Reading a nanobody interface on CDP-archaeol synthase

The surface this nanobody covers is mostly helical. It combines the N-terminal helix of the target, a CDP-archaeol synthase from TACK group archaea, with a helix much later in the chain. The first presents aromatic and acidic side chains, while the second offers an arginine and a glutamine beside hydrophobic residues. The structures and binding effects described here are all computed, and experiments might show something different.

Target sequence: MNLEPFIYEIWDSVYYILPSYAANAAPVIFGGGRPIDAGRIFRDGRPLLGPRKTYKGLVSGLLAGELVALAQRRPIEGFLLSLGAVLGDLVGSFIKRRLGWSPGAPLPIIDQLDFVAGALLMASFVSTPTTRQLIWILLVTPPIHLLTNFIAYLLKLKKEPW

Starting nanobody: EVQLVESGGGLVQPGRSLTLSCAASGFTVRYYVMGWYRQAPGKQRELVAAIGNWLTYYADSVKGRFTISRDNAKNSIYLQMNSLRPEDTALYYCARLRFFSIDDSADYWGQGTQVTVSS

Here is the predicted structure of the unmutated complex.
Amino acid sequence: MNLEPFIYEIWDSVYYILPSYAANAAPVIFGGGRPIDAGRIFRDGRPLLGPRKTYKGLVSGLLAGELVALAQRRPIEGFLLSLGAVLGDLVGSFIKRRLGWSPGAPLPIIDQLDFVAGALLMASFVSTPTTRQLIWILLVTPPIHLLTNFIAYLLKLKKEPW
Amino acid sequence: EVQLVESGGGLVQPGRSLTLSCAASGFTVRYYVMGWYRQAPGKQRELVAAIGNWLTYYADSVKGRFTISRDNAKNSIYLQMNSLRPEDTALYYCARLRFFSIDDSADYWGQGTQVTVSS
């Protein structure tokens, strides 16, 4: 049994979305400070986006994603992937607040895939993943996202392991 | 119908170069991981190189000497073989790698093209 081509196929599929992963991860390290929603409360009595969505997080996410994209020699595509990831995460936070989820509480589908959906929508202006790549991205993103959040928790960069 | 047709094999002297071509029909090579395998007499078939959408893979024995490439307009893949050695003598196959395969990792194989490196 030769596993190297199998692992290569997974890695090639993940390679497409790496700028989005970087953009989603960087705010854990470099976020904080002024919230994007300015503490505003929506009509349902809950925060608009929550205190964890900050301007520093937004900027650091875009920069990290674009640095990865430059290393991959894909600056335009990687910018759209990064922008979509950041915007998708914001939309996911808005949805969680509307559903009554507290900031930081897990919602498995939205937590794992909101930034991926945003990334794919934004990148669709210049590219789309193949069906094989999409399947691998969807299968592998939840474990990677949970693992990176858990590692960040162990390093005391996050208060929750989610 | 899916077909993979290899060409470009032959007899060459050690240290020379050879380019293999694989023309695909029945599917679009851009959407699949494509590869070159080789089988020397008395040995098991081994993956030599693979090309995905963004990444390439090379076996350690050929790294730095062989280059895989793809031409989406011609629906073809290529293997540029430089600094050929007698141990590169084998029947070279173009293949489309199988999604979720753990056996020989390919859906479809070409007929193979012989590469012989000798004085």

Residues are numbered sequentially along each chain, without an antibody scheme. At the start, the binder's CDR2 lies along the N-terminal helix and makes backbone hydrogen bonds to target Y8 and D12. CDR3 reaches target R132, I135 and W136, and CDR1 touches target Y8, E9 and T130. Each variant makes one edit to the running best, initially this starting nanobody.

I51P changes a CDR2 isoleucine that only grazes target Y8. The modelled interface deteriorates, and the variant has no reliable pose. Proline removes a backbone NH and restricts the chain, so it may distort the neighbouring residues that hydrogen-bond to the target.

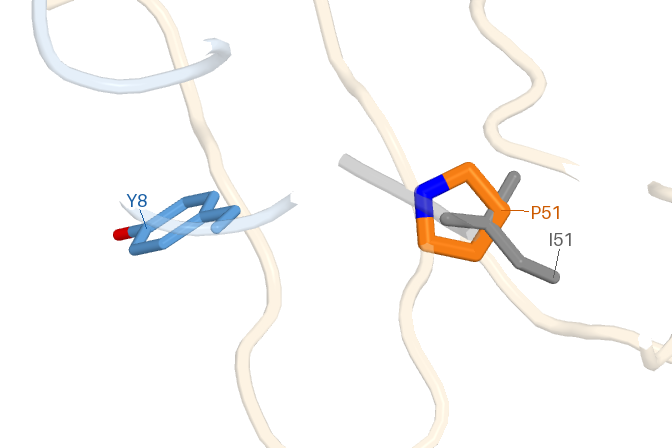
I51P beside target Y8, with the old side chain in gray, the new one in orange and target residues in blue. In every panel, a dashed line is a polar contact in that particular model; a bond that most other predictions lack is treated as absent in the text.

In CDR1, V33R replaces a valine resting against target Y8 and E9. The edit is predicted to be harmful. No dependable placement emerges, and a plausible reading is that arginine is too long for this space, despite the acidic residues nearby.

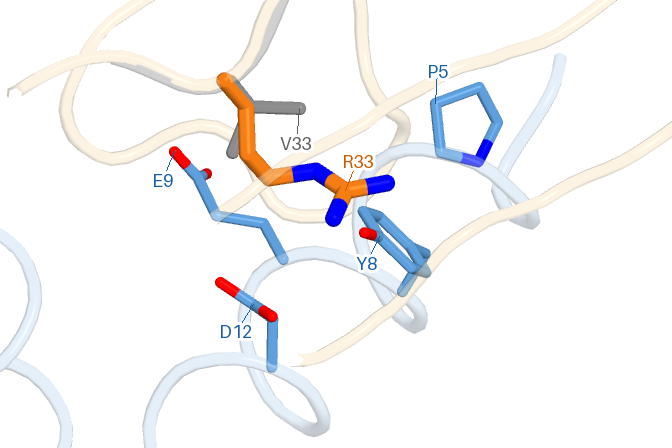
V33R overlaid on the earlier pose, with target P5, Y8, E9 and D12.

Y57F removes the hydroxyl from a CDR2 tyrosine that hydrogen-bonds to target E4 and lies against E4 and Y8. This is predicted to be harmless, with no clear gain, so the running best stays. The hydrogen bond goes but both packing contacts remain, suggesting that the ring matters more than the hydroxyl. Elsewhere, binder F100 gains contact with target L139, and binder V33 leaves target Y8.

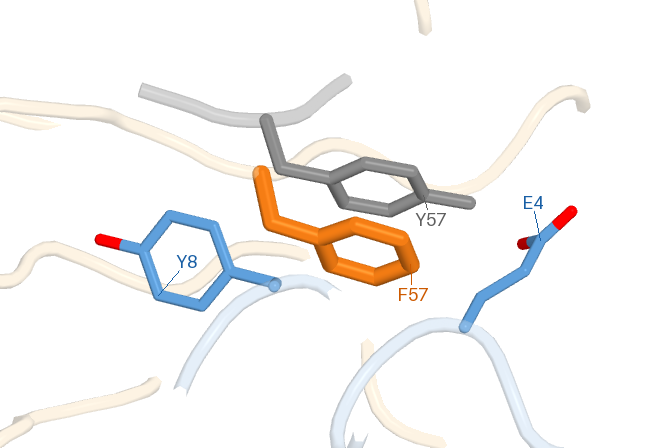
Y57F with target E4 and Y8.

W54G strips the side chain from a CDR2 tryptophan that touches target Y15, Y16 and Q133 while its backbone hydrogen-bonds to D12. The modelled interface deteriorates sharply, leaving the binder's position uncertain. Lost aromatic packing and a more flexible loop are both likely contributors.

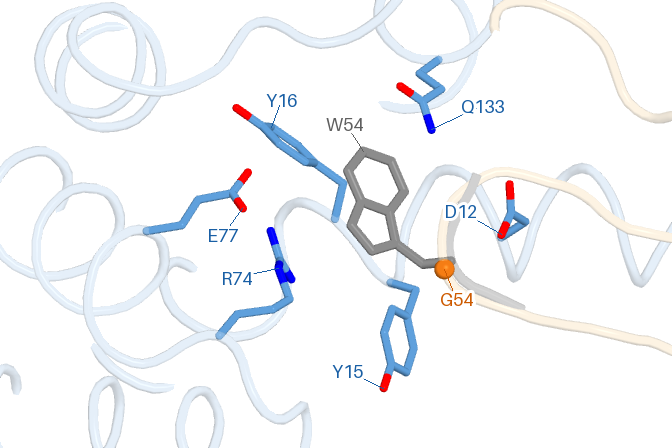
W54G overlaid on the earlier pose, with target D12, Y15, Y16 and Q133.

Y32R alters a CDR1 tyrosine in marginal contact with target R132. It is predicted to be harmful, and no trustworthy pose results. The new positive charge may repel R132, or the tyrosine may have been supporting its own loop.

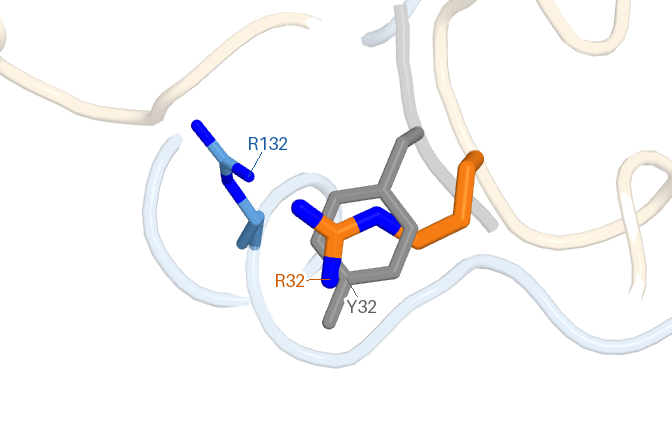
Y32R beside target R132.

In CDR3, L97Y enlarges a leucine that just brushes target P5 and R132. The modelled interface is about as good as before, and the edit is not kept. The tyrosine settles against P5 and binder A50 meets target Y8, but binder L47 and Y57 lose their packing with target P5 and E4, respectively. The gains and losses seem to cancel.

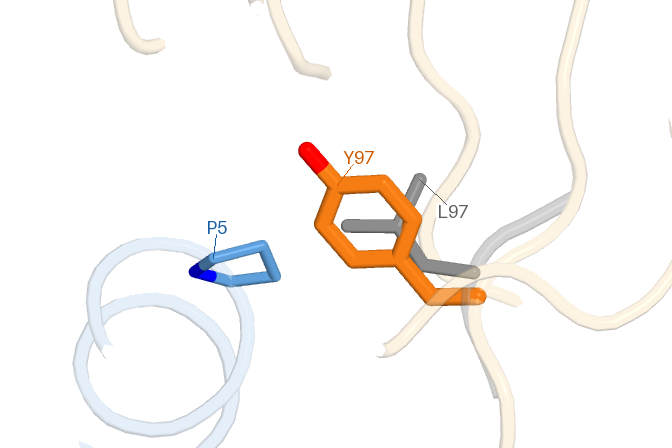
L97Y beside target P5.

Y57R exchanges the CDR2 ring lying on target E4 and Y8 for a flexible, positive side chain. The modelled interface deteriorates. With no reliable pose, a salt bridge to E4 cannot be assessed, but the contrast with phenylalanine suggests that this site prefers an aromatic ring.

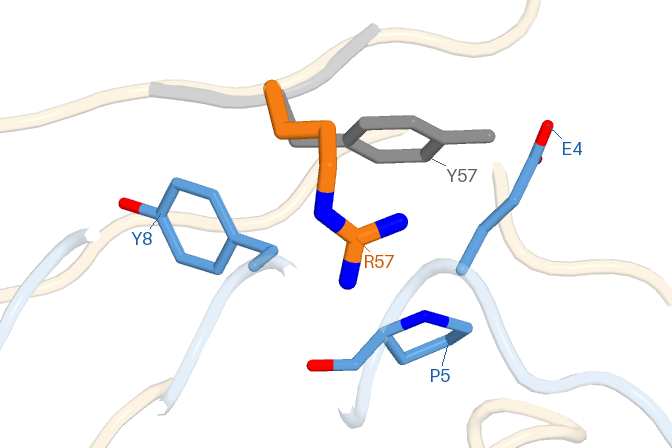
Y57R overlaid on the earlier pose, with target E4, P5 and Y8.

L55K edits a CDR2 leucine nestled among target Y8, W11, D12 and Y15, with backbone hydrogen bonds to Y8 and D12. Lysine here is predicted to be harmful, and the binder cannot be placed with confidence. Burying a charge among aromatic rings probably costs more than D12 can repay.

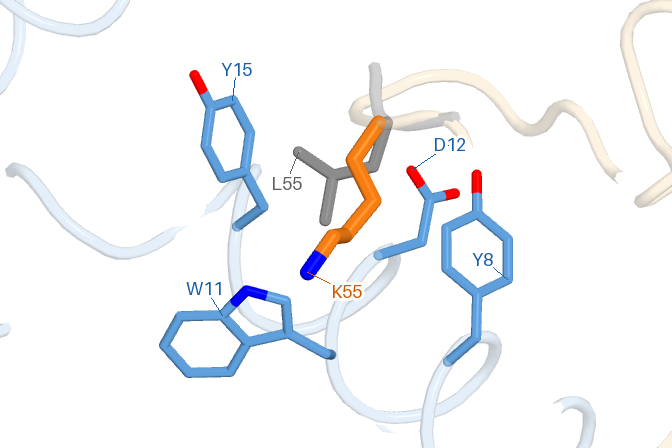
L55K overlaid on the earlier pose, with target Y8, W11, D12 and Y15.

S105R changes a CDR3 serine that has no persistent contact with the target. The edit is predicted to be harmless but brings no advantage, and it is not carried forward. Arginine finds no steady partner either. Elsewhere, binder F100 gains a backbone hydrogen bond to target E9, perhaps offset as binder D60 approaches the like charge of target E4.

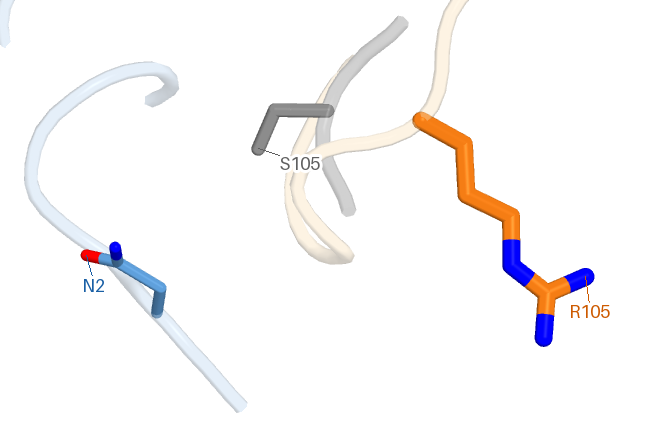
S105R with target N2.

G52L adds a side chain to the CDR2 glycine whose backbone hydrogen-bonds to target Y8. A large deterioration of the modelled interface follows, with no credible pose. Glycine probably lets the loop approach the helix more closely than a bulky residue allows.

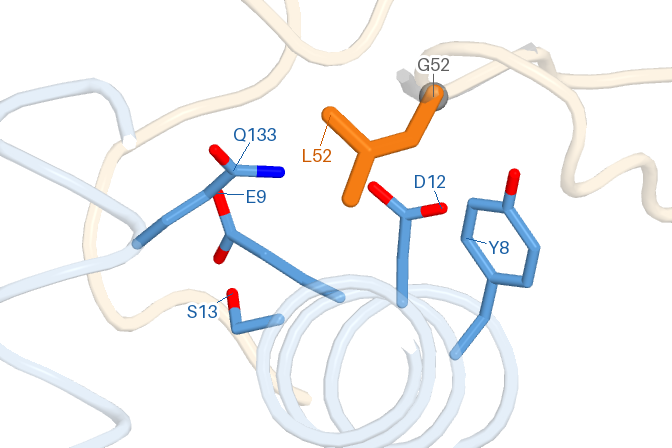
G52L overlaid on the earlier pose, with target Y8, E9, D12, S13 and Q133.

L55W puts a large aromatic in place of the leucine that sits among target Y8, W11, D12 and Y15. This is predicted to be very harmful. The complex has no well-defined arrangement, and the likely lesson is that a hydrophobic side chain must also fit the available space.

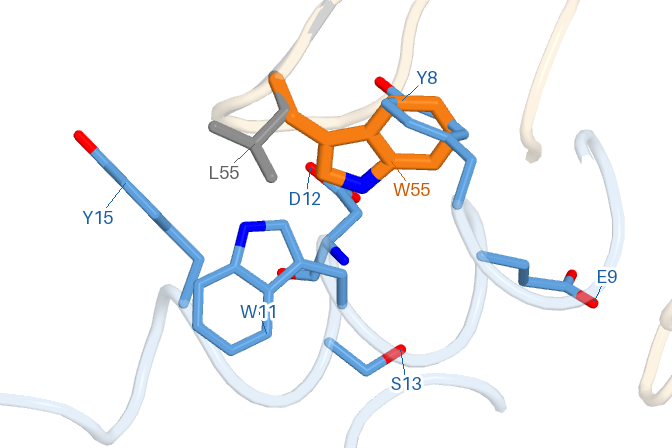
L55W overlaid on the earlier pose, with target Y8, W11, D12 and Y15.

L55N replaces the same leucine, in its largely aromatic cradle, with a polar residue of similar size. The modelled interface deteriorates greatly, again without a dependable pose. An amide presumably cannot replace the nonpolar packing, so both size and hydrophobicity appear to count here.

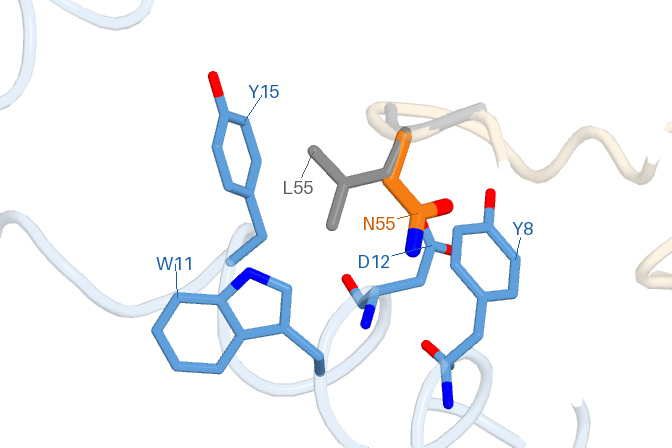
L55N overlaid on the earlier pose, with target Y8, W11, D12 and Y15.

W54F substitutes a smaller aromatic for the tryptophan on target Y15, Y16 and Q133. The modelled interface improves, and this variant becomes the running best. Phenylalanine keeps the backbone hydrogen bond to D12 and the packing with both tyrosines, and it touches target R74 instead of Q133. Taken with W54G, this suggests that a ring is valuable and that the smaller one fits better.

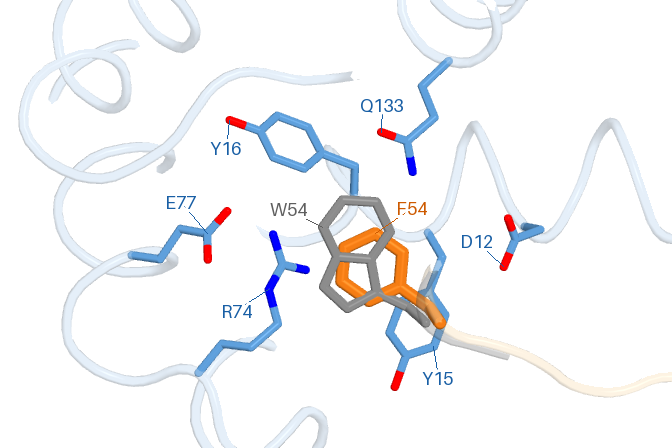
W54F with target D12, Y15, Y16, R74 and Q133.

With F54 in place, G52R puts a long, charged side chain on the glycine that hydrogen-bonds to target Y8. The edit is predicted to be strongly harmful, and no convincing placement is found. Since leucine and arginine fare alike, the trouble is probably bulk or backbone geometry more than charge.

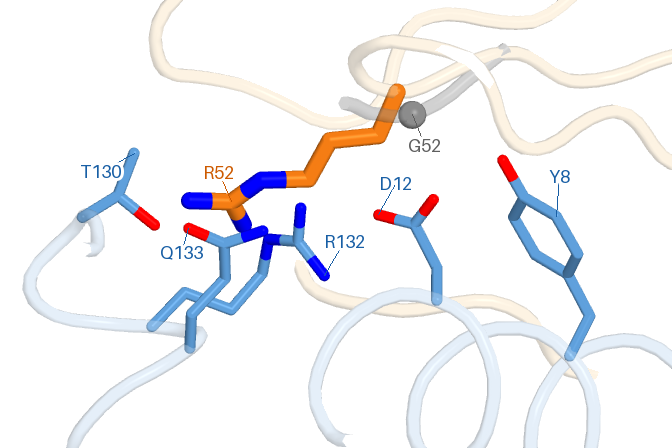
G52R overlaid on the earlier pose, with target Y8, D12, T130, R132 and Q133.

R30D reverses the charge of a CDR1 residue with no lasting target contact. It is predicted to be helpful, making R30D/W54F the running best. Aspartate has no steady contact either, though binder D104 now touches target P5 and binder F99 leaves target W136. These shifts do not clearly explain the gain, and a longer-range electrostatic effect is only a possibility.

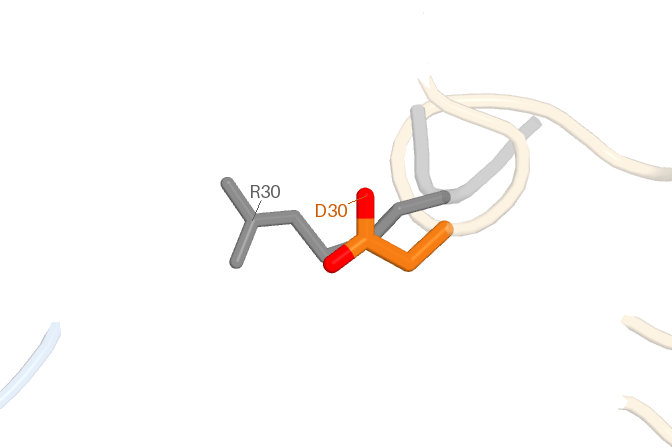
R30D, with no target residue close enough to be drawn.

T56M changes a CDR2 threonine that, in the running best, only skims target Y8. The modelled interface improves, and the edit is carried forward. Methionine touches Y8 just as lightly, while binder F100 gains contact with target R132 and binder F99 loses target I135. The effect may be indirect, as the local contacts offer no explanation.

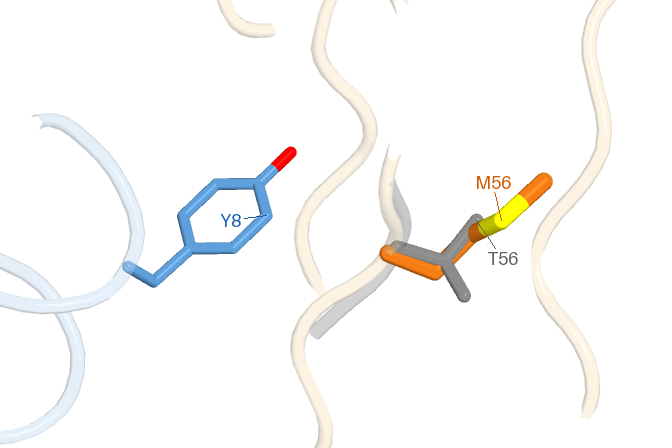
T56M beside target Y8.

Y57D places a short acid where the tyrosine now lies across target E4, P5 and Y8. This is predicted to be severely harmful, and the running best stands. The variant has no reliable pose. Like arginine, aspartate gives up the ring, and it probably adds repulsion from E4.

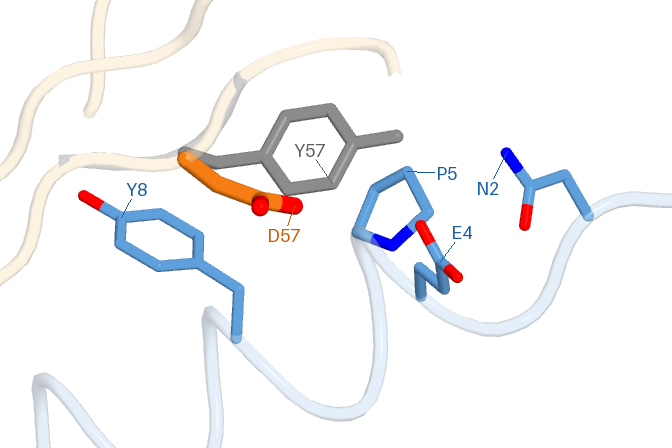
Y57D overlaid on the earlier pose, with target N2, E4, P5 and Y8.

The best design overall is R30D/W54F/T56M. Its modelled interface is much improved over the start, although it is predicted with only moderate confidence.

Final nanobody: EVQLVESGGGLVQPGRSLTLSCAASGFTVDYYVMGWYRQAPGKQRELVAAIGNFLMYYADSVKGRFTISRDNAKNSIYLQMNSLRPEDTALYYCARLRFFSIDDSADYWGQGTQVTVSS

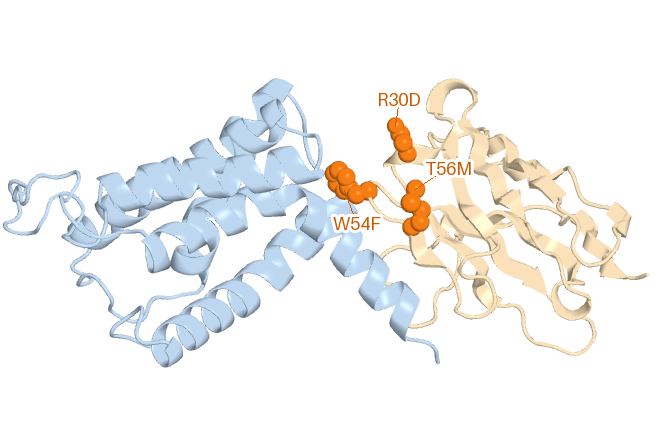
The final complex, with the target in pale blue, the binder in pale orange and the side chains that differ from the start as orange spheres.

Against this target, the predictions favor a CDR2 held close to the N-terminal helix, with the backbone of binder residues 52 to 55 hydrogen-bonding to target Y8 and D12. The preferred binder residues are glycine at 52, phenylalanine at 54, leucine at 55 and an aromatic ring at 57, where the hydroxyl seems optional. In the final model, binder Y31, V33, N53, F99 and F100 cover the later helix, though of these only V33 is tested by an edit. Aspartate at 30 and methionine at 56 are also favored, for reasons that remain unclear.

The predictions disfavor bulk at 52, loss of the ring at 54 or 57, and a charged, polar or oversized residue at 55. They also argue against proline at 51 and arginine at 32 or 33. Although the N-terminal helix is acidic, none of the added positive charges is predicted to help, so close fit and nonpolar packing appear to be better guides than charge matching alone.